Nineteen edits to a helical minibinder against ComEA

The target is competence protein ComEA from an unclassified gammaproteobacterium; the chain used here may be only one domain of it.

Target sequence: MQVADNSMSGSDQTAMESAKVNVNKATVKELMKVKGMSAAKARAMVAYRKKHGDFKSLDDMKNVKGFKKMTDEQMKEMQDQLTVE

Starting binder sequence: MSLREILERMKEAIISLARRYNLSESEQLELLSYMYMFALDVQRLDFLSDEEKEDFADDFDNAVWRIVKELGIDNEAMYNVKLRAAERAKAQ

Predicted structure:
Amino acid sequence: MQVADNSMSGSDQTAMESAKVNVNKATVKELMKVKGMSAAKARAMVAYRKKHGDFKSLDDMKNVKGFKKMTDEQMKEMQDQLTVE
Amino acid sequence: MSLREILERMKEAIISLARRYNLSESEQLELLSYMYMFALDVQRLDFLSDEEKEDFADDFDNAVWRIVKELGIDNEAMYNVKLRAAERAKAQ
Repeated sequence: MQVADNSMSGSDQTAMESAKVNVNKATVKELMKVKGMSAAKARAMVAYRKKHGDFKSLDDMKNVKGFKKMTDEQMKEMQDQLTVE
Repeated sequence: MSLREILERMKEAIISLARRYNLSESEQLELLSYMYMFALDVQRLDFLSDEEKEDFADDFDNAVWRIVKELGIDNEAMYNVKLRAAERAKAQ
């Protein structure tokens, strides 16, 4: 059963699909496969992790150059395609 | 007219053309490719500051995101457009 609300008792927030892109391991080209991810943002993600170390959570994306102007809608859509592990 | 206003008008024009003429996805991607070429040219303008170029890049990303959402463009097709544009940015 696919229900968009609380009737599903699974732990969806811990589900890591094999199709999600790992922000700590992905190349720029692999990040560019993410819907909404520009080449500039992909490069900024890689630069950030090289300078500051691995992303500990997707919330760290708010600190990356070029992500401050994203709406919550854009950010959530992008983060649904990403994982830290 | 500001670069932000230009991008907004380009976005509106692409969506309007796609809908008015019932453009195929391939034709929509061709219009987006021209928008990408414009963005690359803007990034090469020496009279723009680094901050202005960053602001434009953010506005461009938002405009493209909206076009893709409004027209329902397939992500794989869009990836190829993005890849092609990134390679052009590196061309000599």

Both the structures and the effects on binding described here were computed from models, and none of it has been tested at the bench.

The first variant carried R66E, on the binder's helix 3. If we introduce R66E, what we will see, according to the model, is much looser binding. In the starting design, the binder's R66 only grazed the target's E73. With glutamate there, the model no longer settled on a binding mode it could trust, so there were no new contacts to read. A plausible reason is charge: arginine is compatible with an acidic neighbor, whereas glutamate would be repelled by it. The starting design remained the running best.

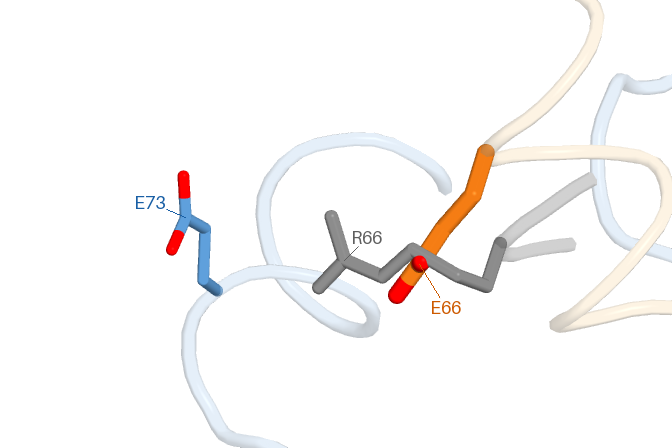
R66E on the binder, with the old side chain in gray, the new one in orange and the target's E73 in blue. The close-ups each come from a single predicted structure, whose polar contacts are dashed; only those that persist from model to model count as bonds in the text.

Next came A86Y, on helix 4 of the binder. The binder bearing A86Y was predicted to outperform the running best. The original alanine made only slight contact with the target's M32 and A39. The tyrosine lay against V28, K29, M32, A39 and R43, a much broader patch. Elsewhere, the binder's E87 gained a salt bridge with the target's K29, while the binder's D59 lost one with K69. The likely reason for the gain is size: a large aromatic ring can cover a surface that a methyl group cannot. A86Y was carried forward.

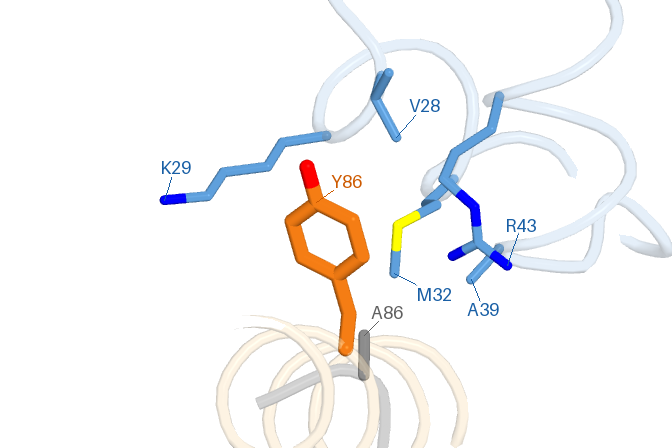
A86Y on the binder, with the target's V28, K29, M32, A39 and R43.

The third variant added Y79D, also on helix 4. If I had to sum up Y79D in a word, it'd be worse, at least by the model's estimate. The binder's Y79 had been resting against the target's M32 and K33. The aspartate kept only a faint contact with K33 and lost M32 altogether. Aspartate is small and charged, so it probably could not replace the ring's packing, even with a lysine nearby to attract it. The edit was dropped.

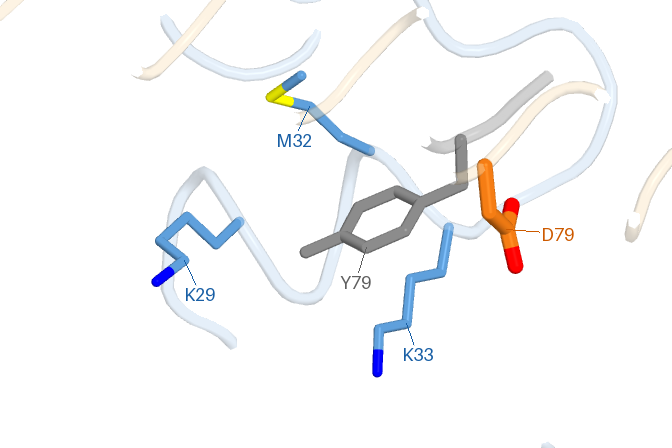
Y79D on the binder, with the target's K29, M32 and K33.

The fourth variant carried N62Q, on helix 3. N62Q leaves the binder, as modeled, a stronger binder. In the running best, the binder's N62 scarcely reached the target's Q74. The glutamine formed a hydrogen bond with that same residue. Asparagine and glutamine carry the same amide group, but glutamine's side chain is one carbon longer, and that extra reach probably made the difference. N62Q joined A86Y in the running best.

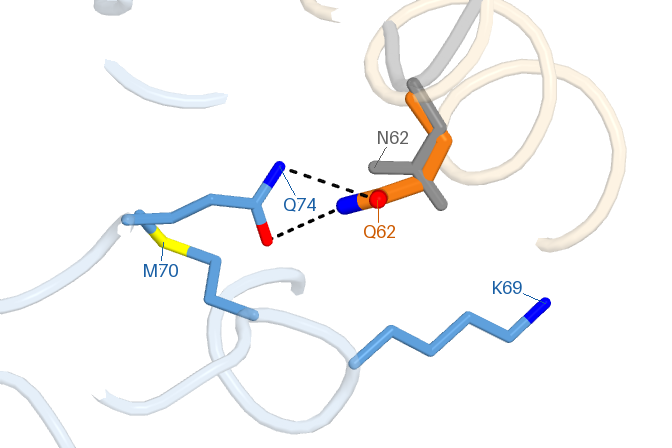
N62Q on the binder, with the target's K69, M70 and Q74.

The fifth variant tried L83E, on helix 4. When L83E was modeled, the complex with the target was strongly destabilized. The binder's L83 had been packed against the target's K29. With glutamate in its place, the prediction gave no binding mode worth trusting. One might have expected an acid to suit a lysine, but that attraction evidently did not compensate. The likelier problem is that a charged side chain replaced a greasy one where packing was needed. The running best was unchanged.

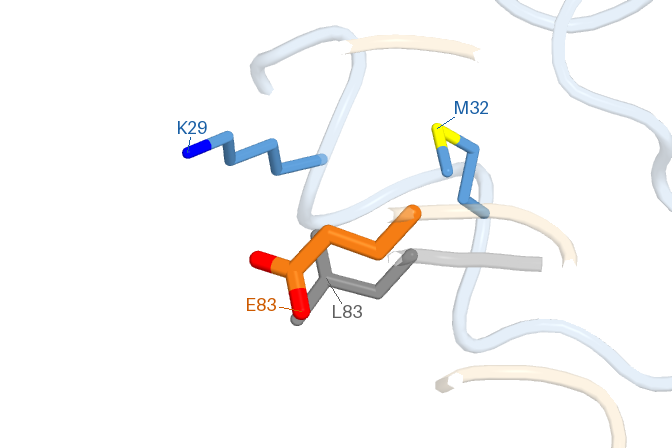
L83E on the binder, with the target's K29 and M32.

The sixth variant carried E87D, further along helix 4. Our model suggests that E87D severely hinders recognition of the target. The binder's E87 had formed a salt bridge with the target's K29. Aspartate has the same charge, yet the modeled complex lost its reliable arrangement. Aspartate is one carbon shorter, so it may not have reached the lysine, although so large a drop is more than one lost salt bridge would readily explain. The glutamate stayed.

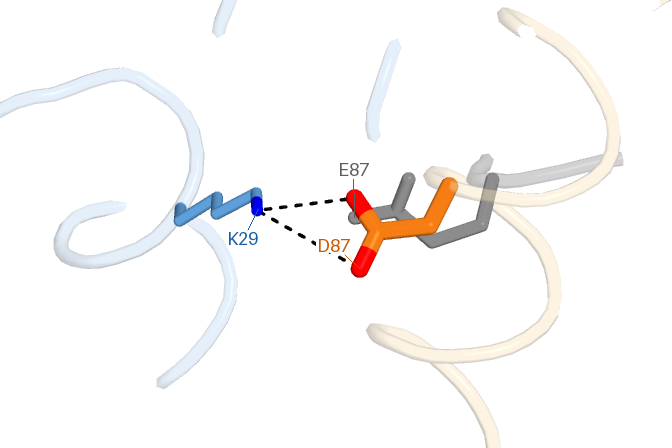
E87D on the binder, with the target's K29.

The seventh variant carried K90A, near the end of helix 4. If we introduce K90A, what we will see, in the prediction, is far looser binding. The binder's K90 sat close to the target's K29, two positive charges near each other, so removing one might have been expected to help. Instead, the model lost confidence in any pose. The contacts do not explain this result, and it is best left as an open question. The lysine was kept.

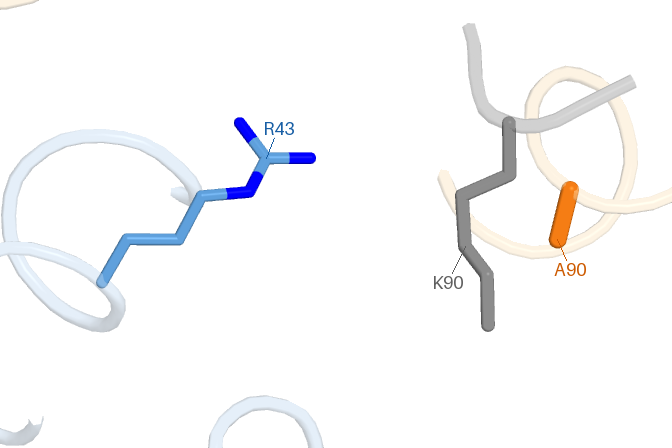
K90A on the binder, with the target's R43.

The eighth variant carried W65Y, on helix 3. The binder bearing W65Y was predicted to outperform the running best. The binder's W65 had packed on the target's Q74. The tyrosine kept that packing and added a hydrogen bond to E77, while the binder's Y86 now also packed on the target's A39. Tyrosine is aromatic like tryptophan but smaller, with a polar hydroxyl at its tip, which may suit this partly polar patch better. W65Y was carried forward, so the running best now held A86Y, N62Q and W65Y.

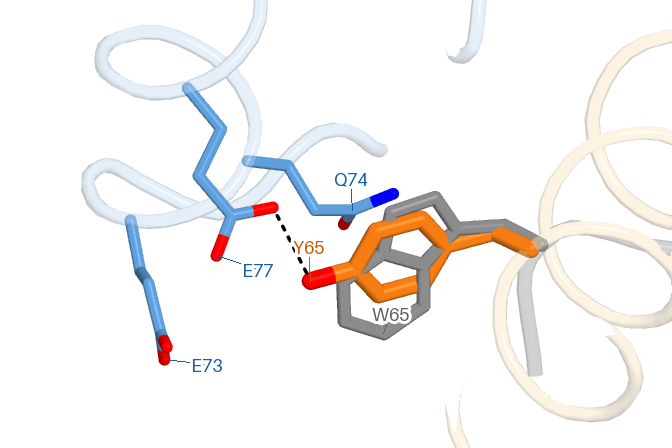
W65Y on the binder, with the target's E73, Q74 and E77.

The ninth variant returned to position 62 with Q62M. If I had to sum up Q62M in a word, it'd be worse, again only as a prediction. The binder's Q62 had packed on the target's K69 and hydrogen-bonded to Q74. The methionine still packed on Q74, but the hydrogen bond and the contact with K69 were gone. Methionine is similar in length to glutamine but has no amide, so the lost polar partnership is the probable cause. The glutamine stayed.

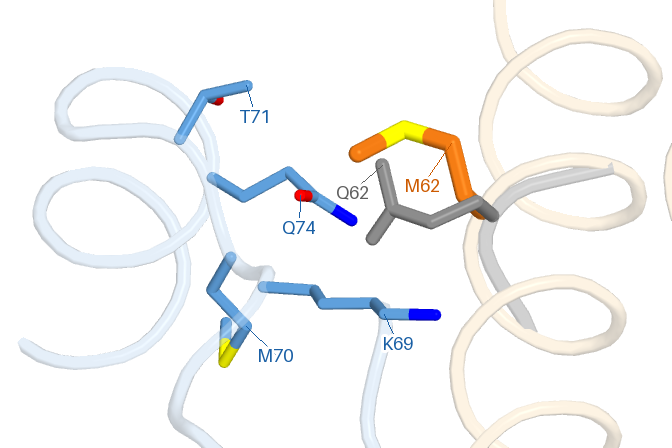
Q62M on the binder, with the target's K69, M70, T71 and Q74.

The tenth variant carried A85Y, on helix 4. A85Y leaves the binder, by the model's reckoning, about as good a binder as before. Neither the alanine nor the tyrosine made any lasting contact with the target. An aromatic ring presumably helps only where it has a surface to cover, and this position offered none. The edit was not carried forward.

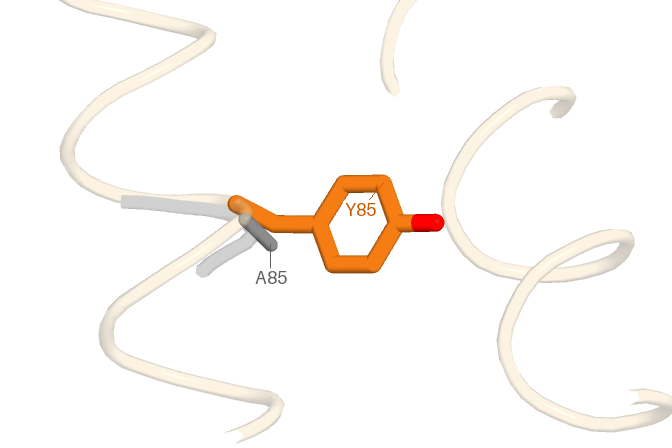
A85Y on the binder, where no target residue is close enough to be drawn.

The eleventh variant carried D59W, on helix 3. When D59W was modeled, the complex with the target was strongly destabilized. The binder's D59 had formed a salt bridge with the target's K69; the tryptophan packed on that lysine instead. The neighboring D58 of the binder picked up a salt bridge with K69, and the binder's R4 no longer sat near it. Even so, the outcome was poor, perhaps because a bulky, uncharged ring is a bad substitute for an acid beside a lysine. The aspartate stayed.

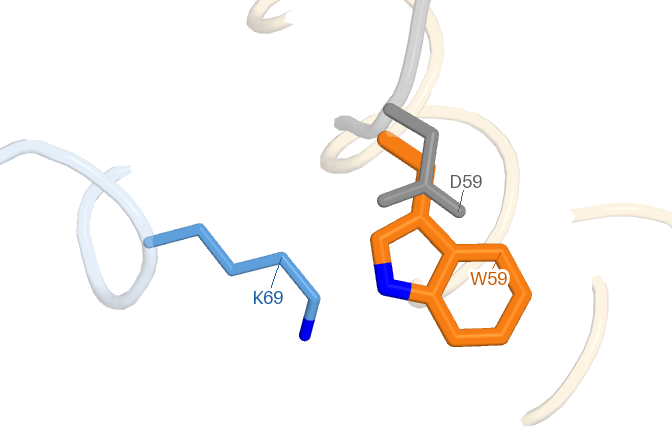
D59W on the binder, with the target's K69.

The twelfth variant carried D55E, also on helix 3. Our model suggests that D55E does not noticeably affect recognition of the target. The binder's D55 had formed a salt bridge with the target's K69, while the longer glutamate made only slight contact with it. Losing this salt bridge appeared to cost little, possibly because other acids of the binder sit near the same lysine. The running best was left as it was.

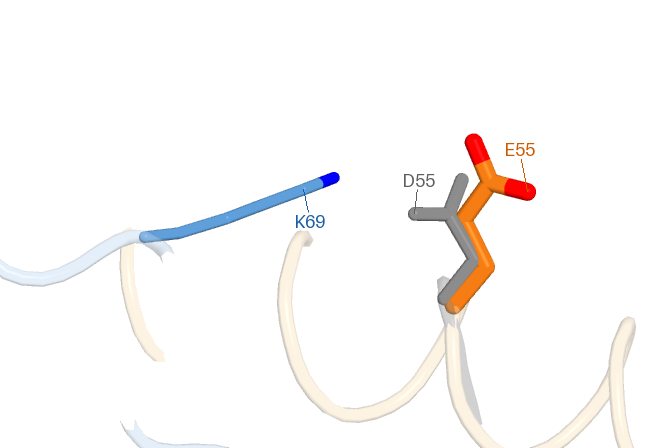
D55E on the binder, with the target's K69.

The thirteenth variant carried Y79W, back on helix 4. If we introduce Y79W, what we will see, if the model is right, is looser binding. The tryptophan packed on the target's M32 and K33, just as the binder's Y79 had. The listed contacts therefore do not account for the loss. Tryptophan's greater bulk may fit less comfortably, but that is a guess. The tyrosine stayed.

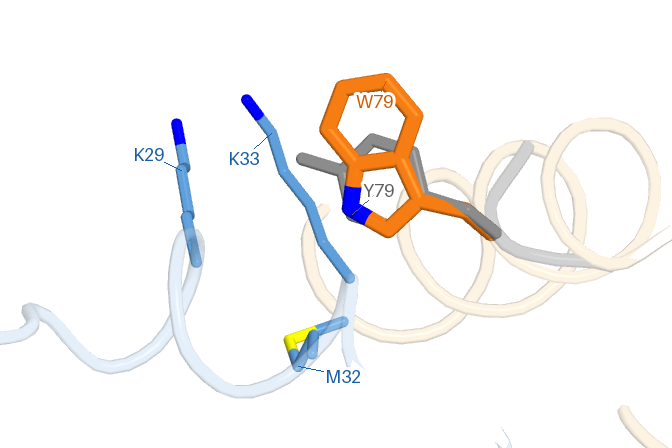
Y79W on the binder, with the target's K29, M32 and K33.

The fourteenth variant carried D58Y, on helix 3. The binder bearing D58Y was predicted to underperform the running best by a wide margin. The binder's D58 had packed on the target's G66 and K69; the tyrosine touched only K69, and the whole pose shifted. The binder's Y65 lost its packing on Q74, its Y86 lost A39, and its R4 moved away from K69. Swapping a small acid for a large ring probably forced the surfaces to rearrange. The aspartate was retained.

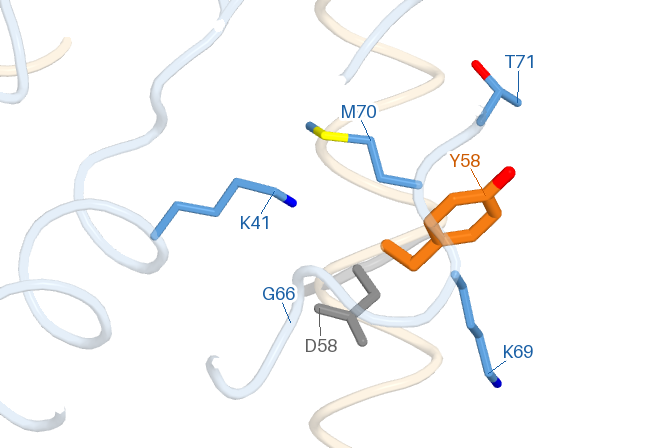
D58Y on the binder, with the target's K41, G66, K69, M70 and T71.

The fifteenth variant carried D55S, a second test of position 55. If I had to sum up D55S in a word, it'd be neutral, as far as the prediction goes. The salt bridge between the binder's D55 and the target's K69 gave way to a marginal contact from the serine. This time the negative charge itself was gone, and still little changed, which fits the idea that this salt bridge contributes little. The aspartate was kept.

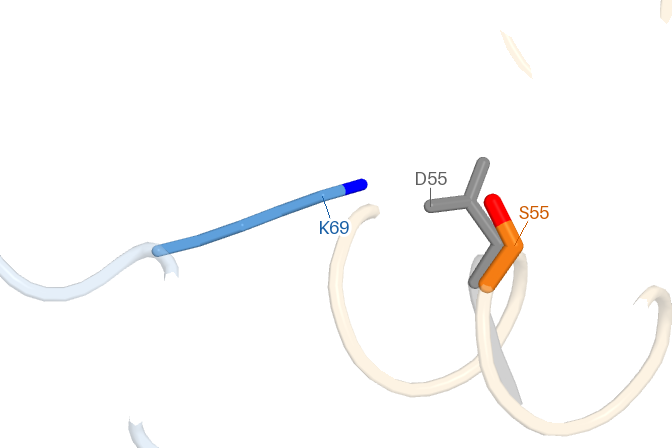
D55S on the binder, with the target's K69.

The sixteenth variant carried Y79E, on helix 4. Y79E leaves the binder, in the model's estimate, a weaker binder. The glutamate still packed on the target's K33, but the contact that the binder's Y79 had made with M32 was lost. An acid may get along with the lysine, yet it is a poor partner for the greasy methionine. The tyrosine stayed in place.

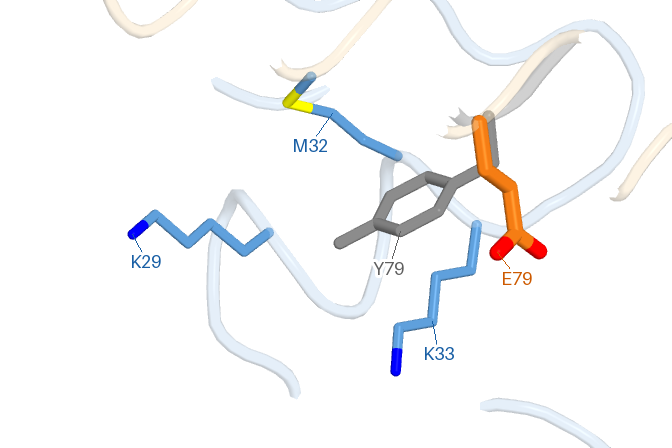
Y79E on the binder, with the target's K29, M32 and K33.

The seventeenth variant carried Q62W, on helix 3. When Q62W was modeled, the complex with the target was strongly destabilized. The binder's Q62 had packed on K69 and hydrogen-bonded to Q74. The tryptophan packed on T71 and Q74 instead, without the hydrogen bond. Its bulk and its lack of an amide are both plausible culprits. The glutamine remained.

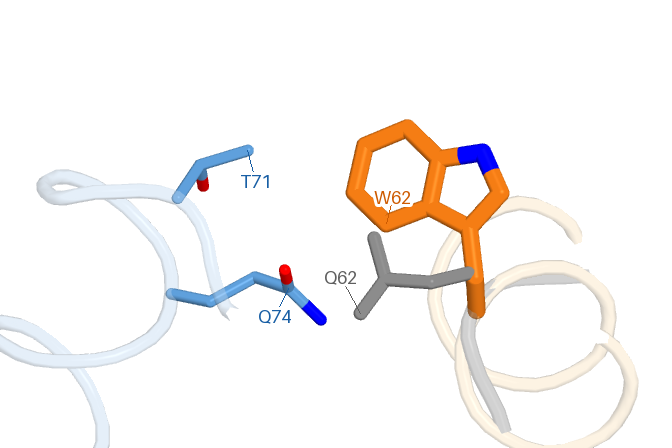
Q62W, with the old binder laid onto the new pose and the target's T71 and Q74 drawn.

The eighteenth variant carried D50K, at a helix 3 position with no steady target contact. Our model suggests that D50K does not appreciably affect recognition of the target. The new lysine came near the target's K65, a pairing of like charges that would not be expected to help. Any repulsion was apparently too weak to matter here. The edit was not adopted.

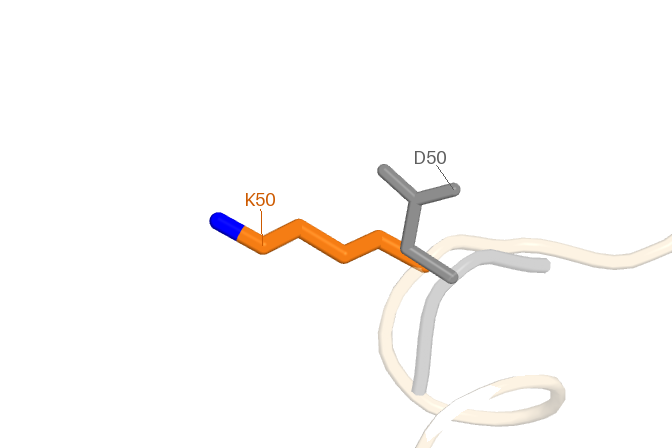
D50K on the binder, where no target residue is close enough to be drawn.

The nineteenth variant carried L83I, on helix 4. If we introduce L83I, what we will see, on the model's evidence, is steady binding. The binder's L83 had packed on the target's K29; the isoleucine packed on K29 and M32. The two side chains are equally greasy and nearly the same size, so a similar result is unsurprising. The leucine was retained.

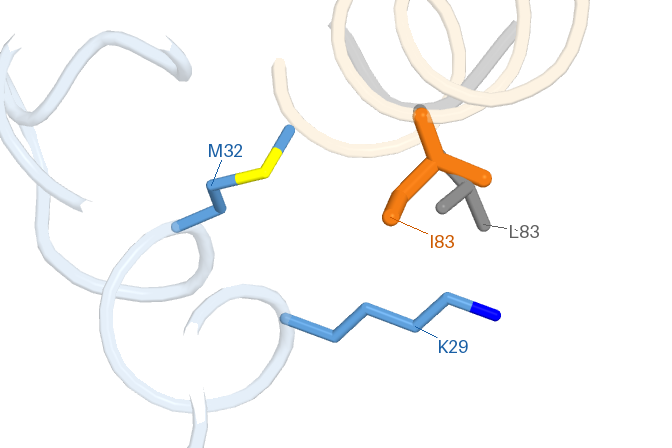
L83I on the binder, with the target's K29 and M32.

The overall best was therefore the design with A86Y, N62Q and W65Y, predicted to bind far better than the starting one.

Final binder sequence: MSLREILERMKEAIISLARRYNLSESEQLELLSYMYMFALDVQRLDFLSDEEKEDFADDFDQAVYRIVKELGIDNEAMYNVKLRAYERAKAQ

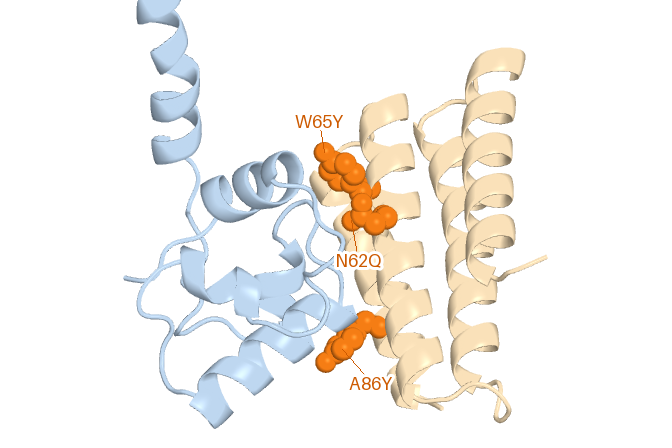
The whole final complex, with the target in pale blue, the binder in pale orange and the side chains that differ from the start as orange spheres.

What does this target seem to want? The predictions favor a binder that presents two faces. On helix 4, the face toward the target's V28, K29, M32, K33 and A39 calls for packing. Position 86 gained from a large aromatic, position 79 did better with tyrosine than with tryptophan or either acid, and position 83 accepted leucine or isoleucine but not glutamate. Beside them, position 87 favored glutamate over the shorter aspartate, in keeping with its salt bridge to K29.

On helix 3, the face toward K69, Q74 and E77 is more polar. Position 62 favored glutamine, whose amide reaches Q74, over asparagine, methionine and tryptophan. Position 65 favored tyrosine over tryptophan. Positions 58 and 59 are best left as aspartate near K69, though only bulky aromatics were tried there. Position 55 tolerated the loss of its salt bridge, so an acid near a lysine is not automatically valuable.

The predictions also advise against an acid at position 66, near the target's E73, and against removing the lysine at position 90, though the reason for the latter is unclear. Positions 50 and 85 seem to matter little. The binder's E54, D61, N75 and K82 also make polar contacts with the target in the final model, but they were never varied, so their importance is still an open question.